# Side-chain replacements in a nanobody designed against a tRNA-binding arm

The target was a valyl-tRNA synthetase tRNA-binding arm domain-containing protein from Strongyloidea.

Target sequence: MTPRSMKQVTTGPRQPIAAVFKANAAITPQEQLQKKIDKIKLKLTEIAKLEERINSGDIIPLPNQVAKVNRKTEYENEIEKLTEEMEKL

Starting nanobody, numbered sequentially: QVQLVESGGGLVQAGGSLRLSCAASGFTISSNSIHWYRQAPGKEREWVAAIPRSGGGTHYADSVKGRFTISRDNAKNTVYLQMNSLKPEDTAVYYCNVYARDSSGLLTPYWGQGTQVTVSS

Backbone model:
Amino acid sequence: MTPRSMKQVTTGPRQPIAAVFKANAAITPQEQLQKKIDKIKLKLTEIAKLEERINSGDIIPLPNQVAKVNRKTEYENEIEKLTEEMEKL
Amino acid sequence: QVQLVESGGGLVQAGGSLRLSCAASGFTISSNSIHWYRQAPGKEREWVAAIPRSGGGTHYADSVKGRFTISRDNAKNTVYLQMNSLKPEDTAVYYCNVYARDSSGLLTPYWGQGTQVTVSS
Repeated sequence: MTPRSMKQVTTGPRQPIAAVFKANAAITPQEQLQKKIDKIKLKLTEIAKLEERINSGDIIPLPNQVAKVNRKTEYENEIEKLTEEMEKL
Repeated sequence: QVQLVESGGGLVQAGGSLRLSCAASGFTISSNSIHWYRQAPGKEREWVAAIPRSGGGTHYADSVKGRFTISRDNAKNTVYLQMNSLKPEDTAVYYCNVYARDSSGLLTPYWGQGTQVTVSS
């Protein structure tokens, strides 16, 4: 199932720099999963900051802020799934 | 299962003092910020004061700064609102409020039943 990639590599360096970056920048499945994980970690960081502001009394939470905080478990579960997928690669 | 019960309200003359209590059960108040709100007849409910879970950095509405003090006793799982120099404008039902996690882990607002404060001129 890796039919044509090695043929293209053997043709040498006549590819333009943009095409080389696309061929070399093809995201591995591990890199793709890690980027998804990193985006979710940023959302968890935002949630932790918001939850701390609520618990410190700095803000009176709006309904959308409560809903944002309440997605914490969903995001934690998604990281667990993505980590398991990465371990199987 | 989370419950808040306010007490200590009553009738007092202008210039007087009252201390309200908010007794909590079903959660530990040291884990959460606790707020006082009030609602006067015909008006929207307004925020009055907050005490953070850490106990430092209490917060007050401008209308009560210097007159009201929020505090807590973690051993009794109770929050207090000391109200001094009371004015007729302070007449309202006073509520305590917490955002705490329910049995499903969702951050949920909880309110007490309220306690009436009436300040006569």

All structures and effects described here are a model's predictions, plausible but not measured.

## Step 1

Relative to the starting design, the first parent, Tyr99Thr + Leu106Ser + Leu107His weakened the predicted association. In the binder's CDR3, Tyr99 had rested against target Pro61 and Val66, Leu106 against Asn70, and Leu107 against Val69, with a backbone hydrogen bond to Asn70. The variant could not be placed reliably, perhaps because it gave up so much nonpolar surface.

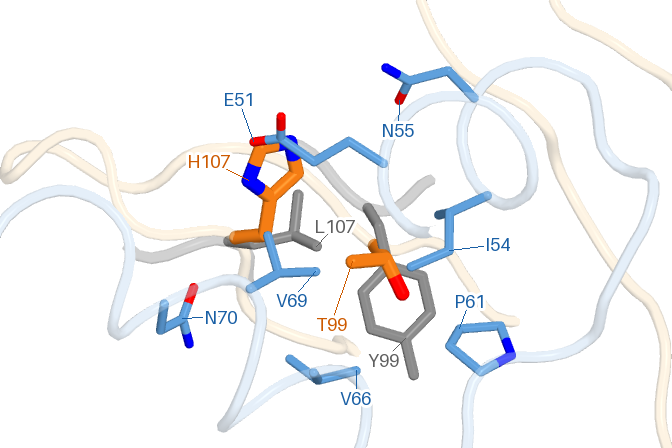
Leu107His and Tyr99Thr near target Pro61, Val66 and Val69, with old side chains gray, new ones orange and target residues blue. The close-ups each come from a single predicted structure, whose polar contacts are dashed; only those that persist from model to model count as bonds in the text.

## Step 2

Per the model, Tyr99Leu + Arg101Asn probably impaired recognition of the target. Binder Arg101, in CDR3, had formed a salt bridge with target Glu51, despite the like charge of nearby Lys72. Asparagine lacks that charge and reach, and leucine lacks the ring of Tyr99. Either loss could explain why the binding mode became uncertain.

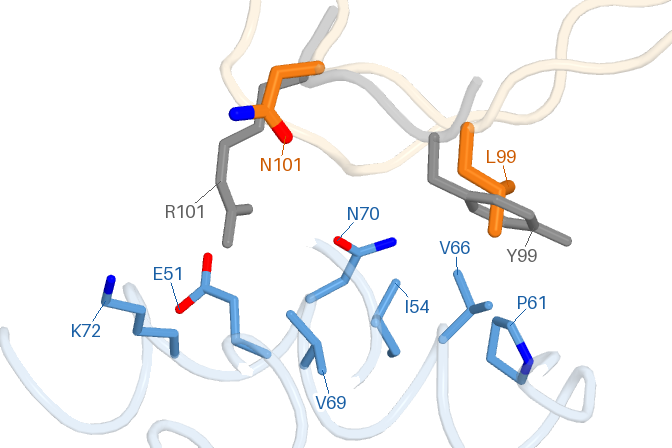
Tyr99Leu and Arg101Asn with target Glu51, Pro61, Val66 and Lys72.

## Step 3

The modelled interaction of the Ser33Leu variant lost strength against the parent. Binder Ser33, in CDR1, had lain against target Asn55 and hydrogen-bonded to the backbones of Ile54 and Asn55. This replacement alone left no dependable pose, suggesting too little room for leucine so near the target's main chain.

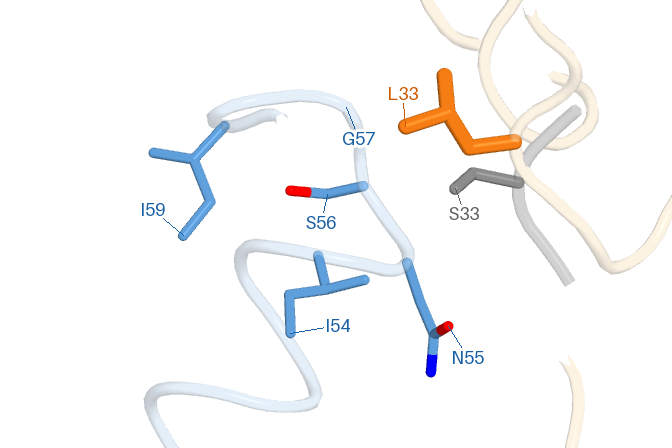
Ser33Leu beside target Ile54, Asn55 and Ser56.

## Step 4

Predicted binding with Arg101Met + Leu106Tyr + Leu107Gln worsened. Methionine could not keep the salt bridge to target Glu51, tyrosine added bulk beside Asn70, and glutamine put a polar group where leucine had met Val69. The model found no convincing arrangement, and the cause was not isolated.

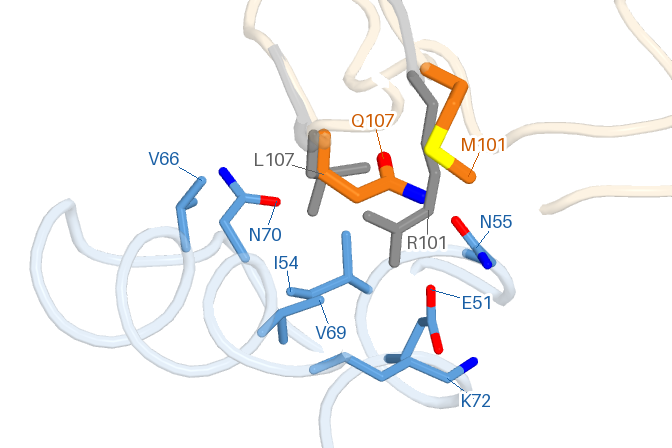
Leu107Gln and Arg101Met near target Glu51, Val69 and Asn70.

## Step 5

Ala50Thr + Arg53Met + Tyr99Asn was a predicted regression from the parent. In CDR2, binder Ala50 had only grazed target Gly57, while Arg53 had paired with Glu52 and contacted Asn55. The variant lacked both that charge and the ring at position 99, and its placement was unreliable.

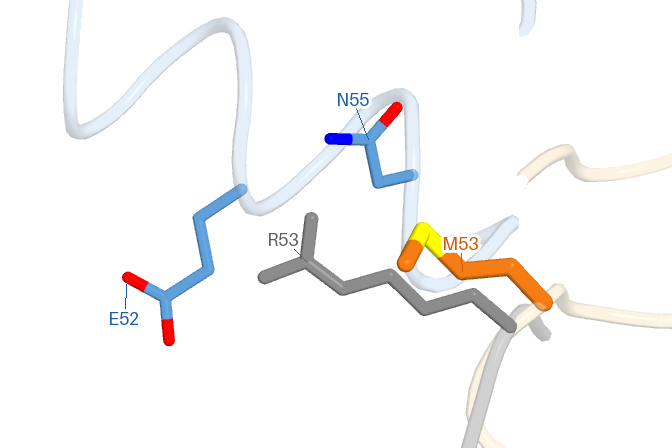
Arg53Met beside target Glu52 and Asn55.

## Step 6

Next came Ser33Gly + Pro52Arg, which tended to improve modelled binding. In CDR2, binder Pro52 had touched target Ser56; arginine kept that contact and added a salt bridge to Asp58 in the adjoining loop. Gly33 retained only the backbone hydrogen bond to Asn55. Binder Arg53 shifted its packing from Asn55 to Ser56, gaining a backbone bond there, and Tyr99 reached Ile54. The new charge pair and a closer fit may both have helped. This variant became the parent.

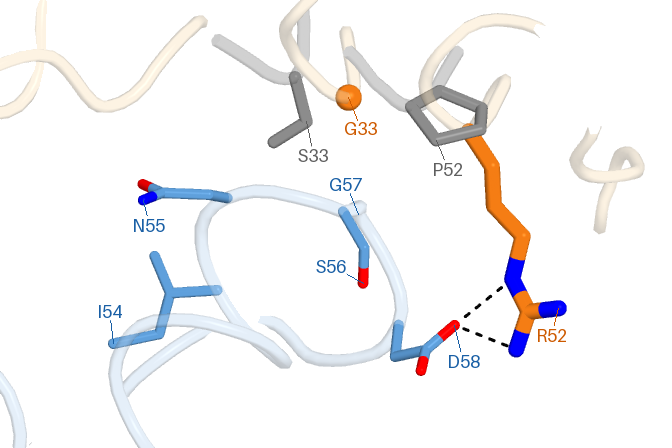
Ser33Gly and Pro52Arg with target Asn55, Ser56 and Asp58.

## Step 7

Relative to the new parent, Gly105Ile + Leu107Asn greatly weakened the predicted association. Binder Gly105, in CDR3, had scarcely met target Asn70, whereas Leu107 had covered Ile54 and Val69. No trustworthy pose emerged, possibly because asparagine suits those nonpolar neighbours poorly.

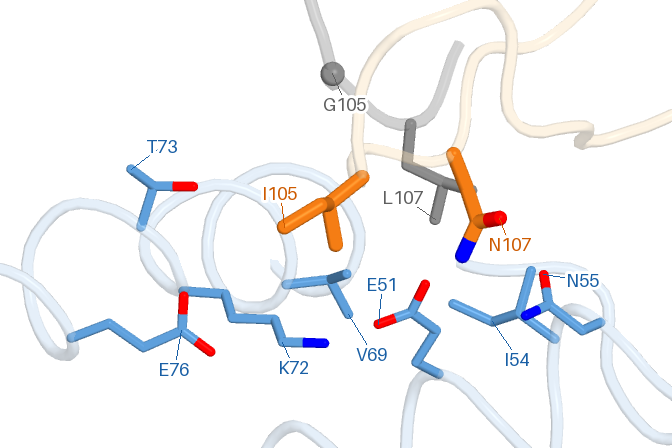
Leu107Asn and Gly105Ile, laid onto the parent's pose, near target Ile54, Val69 and Thr73.

## Step 8

Per the model, Gly33Tyr + Arg52Leu + Tyr99Lys + Leu106Asp probably impaired recognition severely. The variant put a ring beside target Asn55, removed the partner of Asp58, and placed charges at the Ile54, Pro61 and Val66 patch and beside Asn70. Any of these could have left the complex so poorly defined.

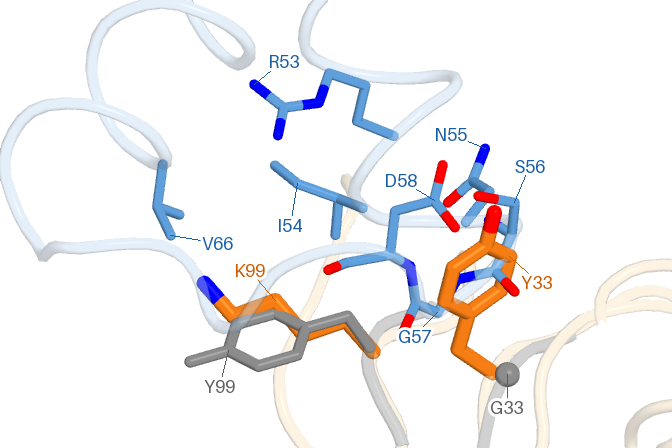
Tyr99Lys and Gly33Tyr, laid onto the parent's pose, near target Ile54, Asn55 and Val66.

## Step 9

The modelled interaction of the Tyr99Trp variant gained strength over the parent. Tryptophan met the same target residues, Ile54, Pro61 and Val66, and its larger ring probably covered them more fully. Binder Arg101 also gained a hydrogen bond to the backbone of target Val69. Trp99 was carried forward.

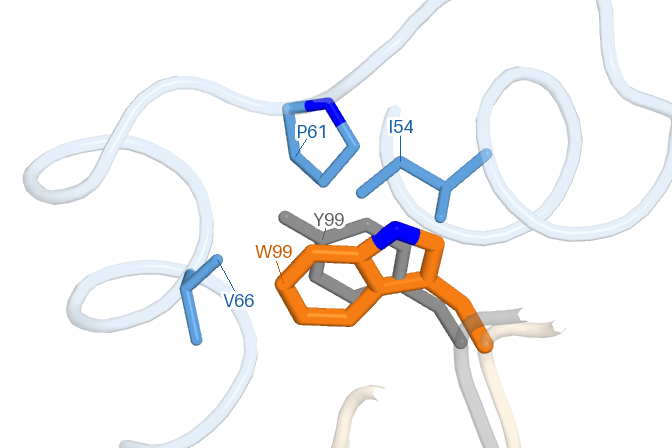
Tyr99Trp against target Ile54, Pro61 and Val66.

## Step 10

Predicted binding with Arg52Met + Leu107Ile worsened. Binder Met52 lay against target Gly57 and Asp58 but could form no salt bridge. Ile107 kept the Val69 contact and the Asn70 bond while trading Ile54 for Glu51, and binder Arg101 lost its bond to Val69. Similar shapes apparently preserved the pose without preserving its best contacts.

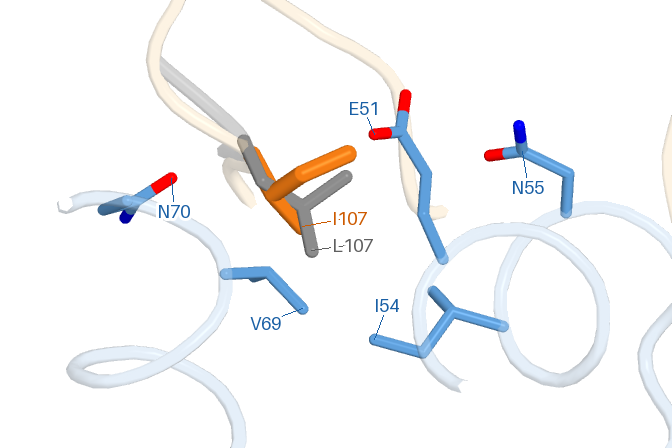
Leu107Ile among target Glu51, Ile54, Val69 and Asn70.

## Step 11

Gly33Gln + Arg101Gln + Gly105His + Leu106Gln was a large predicted regression, with no credible pose. Glutamine may have crowded target Asn55 at binder position 33, and at 101 it offered Glu51 no charge. The effect of the other replacements, both near Asn70, could not be separated.

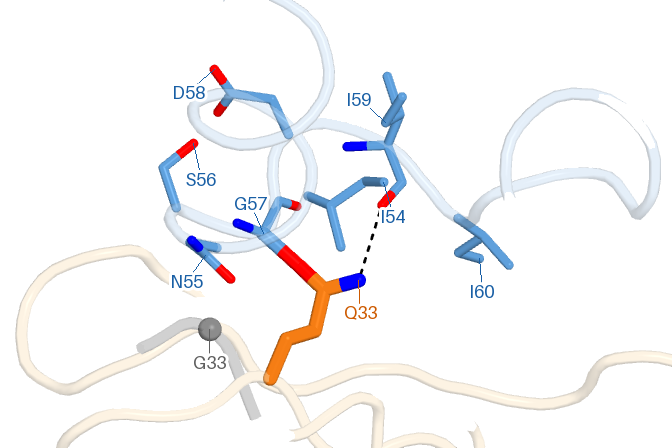
Gly33Gln beside target Ile54, Asn55 and Ser56.

## Step 12

Gly33Thr + Arg52Ser + Leu107Glu tended to make modelled binding much worse, and the pose became uncertain. Threonine added a branch beside target Asn55, and serine gave up the Asp58 salt bridge. Glutamate brought a charge to Ile54 and Val69, near the target's own Glu51, which was probably unfavorable.

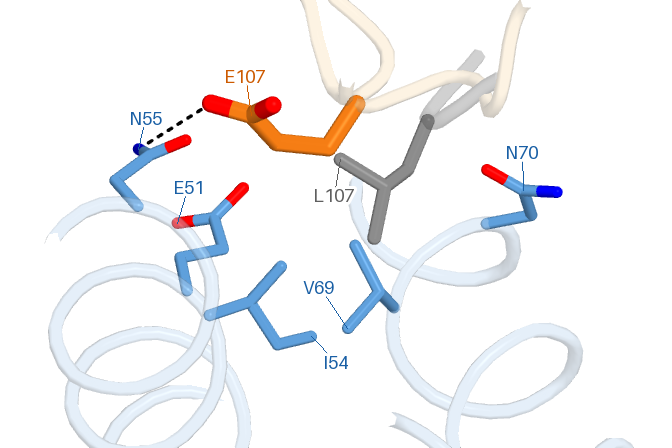
Leu107Glu near target Glu51, Ile54 and Val69.

## Step 13

Relative to the parent, Arg101Tyr + Leu106Arg sharply weakened the predicted association. Binder Arg106 still touched target Asn70. Tyr101 hydrogen-bonded to Glu51, but the salt bridge and the bond to Val69 were gone. Relieving the like-charge approach to Lys72 apparently did not compensate, although Arg106 may have shared the blame.

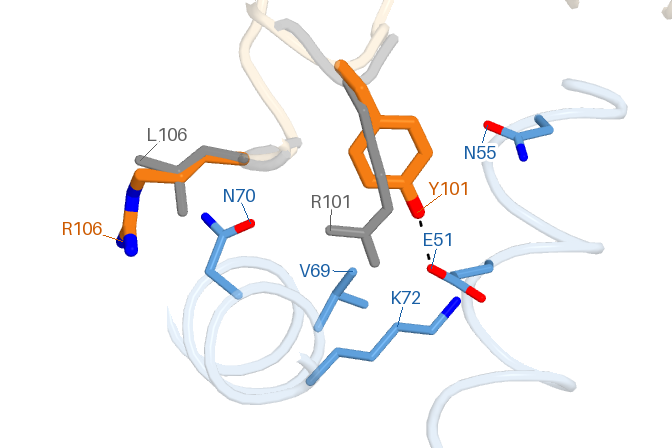
Arg101Tyr and Leu106Arg with target Glu51, Asn70 and Lys72.

## Step 14

Per the model, Asn32Tyr + Arg53Ser + Thr108Arg probably enhanced recognition. In CDR1, binder Asn32 had only brushed target Asn55, whereas the tyrosine ring settled against it, a plausible source of the gain. Ser53 kept the packing and backbone bond with Ser56, so the lost salt bridge to Glu52 seemed dispensable. CDR3 position 108 made no lasting contact before or after. All three replacements were kept.

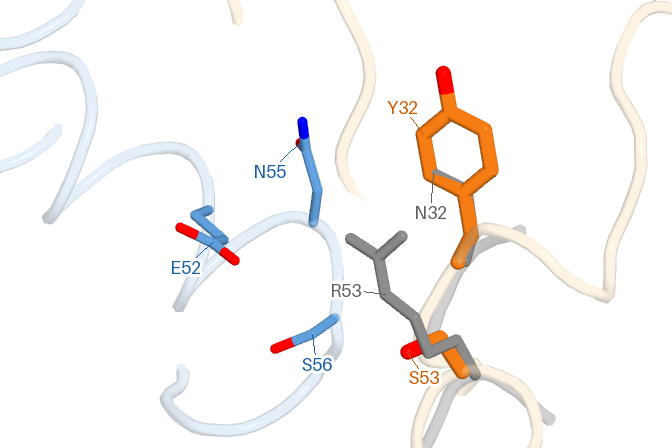
Arg53Ser and Asn32Tyr with target Glu52, Asn55 and Ser56.

## Step 15

The modelled interaction of the Tyr32Trp + Gly33Asp + Leu106Val variant lost much strength against the parent. It enlarged both binder residues at target Asn55 and shortened the one at Asn70, and no reliable pose remained. Crowding by Asp33 would fit the earlier results, but this was not isolated.

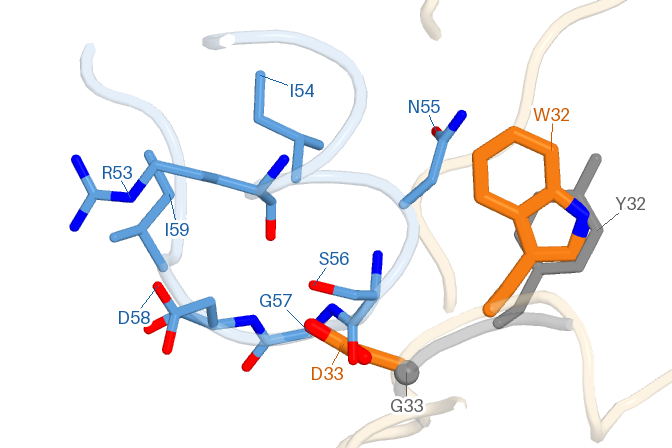
Gly33Asp and Tyr32Trp, laid onto the parent's pose, near target Ile54, Asn55 and Ser56.

## Step 16

Predicted binding with Ser54Gly + Gly55Asp + Ala100Lys + Gly105Leu improved. Binder positions 54 and 55 in CDR2 and 100 in CDR3 made no steady target contact in either design. Leu105 skimmed target Thr73 as well as Asn70, so this position could accept bulk. Such light contacts did not explain the gain. The variant became the parent.

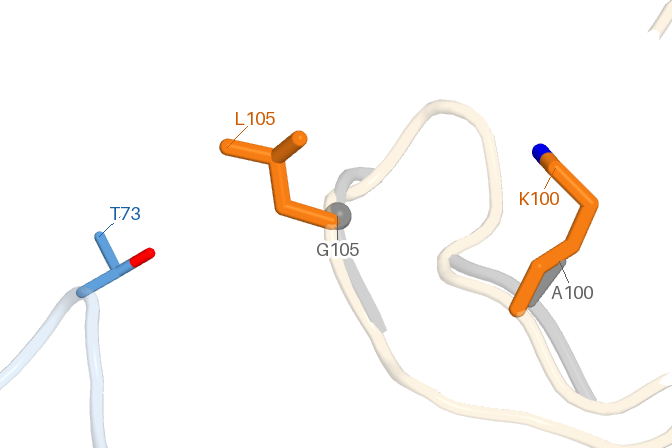
Gly105Leu and Ala100Lys, with target Thr73.

## Step 17

Tyr32Phe brought essentially no predicted change from the parent. Phenylalanine still lay against target Asn55, suggesting that the hydroxyl mattered little, though binder Ser53 lost its packing against Ser56. Tyr32 was retained.

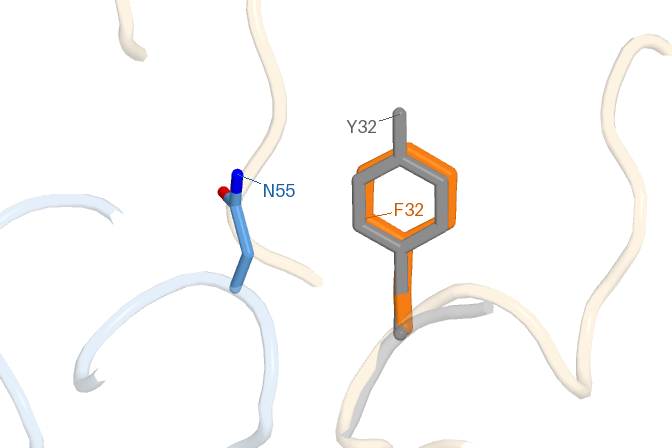
Tyr32Phe beside target Asn55.

## What the predictions favor

The best design came from step 16 and combined the replacements of steps 6, 9, 14 and 16. It was predicted to bind far better than the start, with a confidently modelled interface.

Final sequence: QVQLVESGGGLVQAGGSLRLSCAASGFTISSYGIHWYRQAPGKEREWVAAIRSGDGGTHYADSVKGRFTISRDNAKNTVYLQMNSLKPEDTAVYYCNVWKRDSSLLLRPYWGQGTQVTVSS

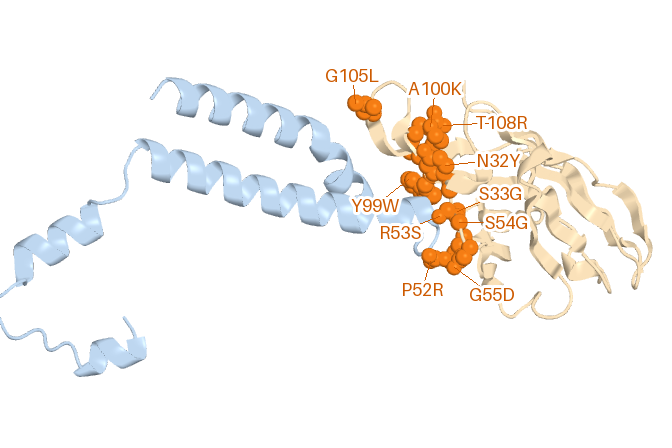
The whole final complex, with the target pale blue, the binder pale orange and side chains that differ from the start as orange spheres.

The predictions favored nonpolar cover for the target's hydrophobic residues. Binder position 99 did best with a large aromatic, tryptophan, over Ile54, Pro61 and Val66. Leu107 covered Ile54 and Val69, Leu106 lay against Asn70, and the unchanged framework residues His35 and Trp47 met Ile60.

They also favored arginines at binder positions 52 and 101, pairing with target Asp58 and Glu51. At the helix end formed by target Asn55 and Ser56, the preferred binder had an aromatic ring at 32, glycine at 33, and backbone hydrogen bonds from 33 and 53.

The changes to avoid were side chains larger than serine at 33, loss of either arginine, nonaromatic residues at 99, and replacement of the leucines at 106 and 107, especially by polar residues. Most were seen only in combination, so the individual evidence was firmest for tryptophan at 99 and against leucine at 33.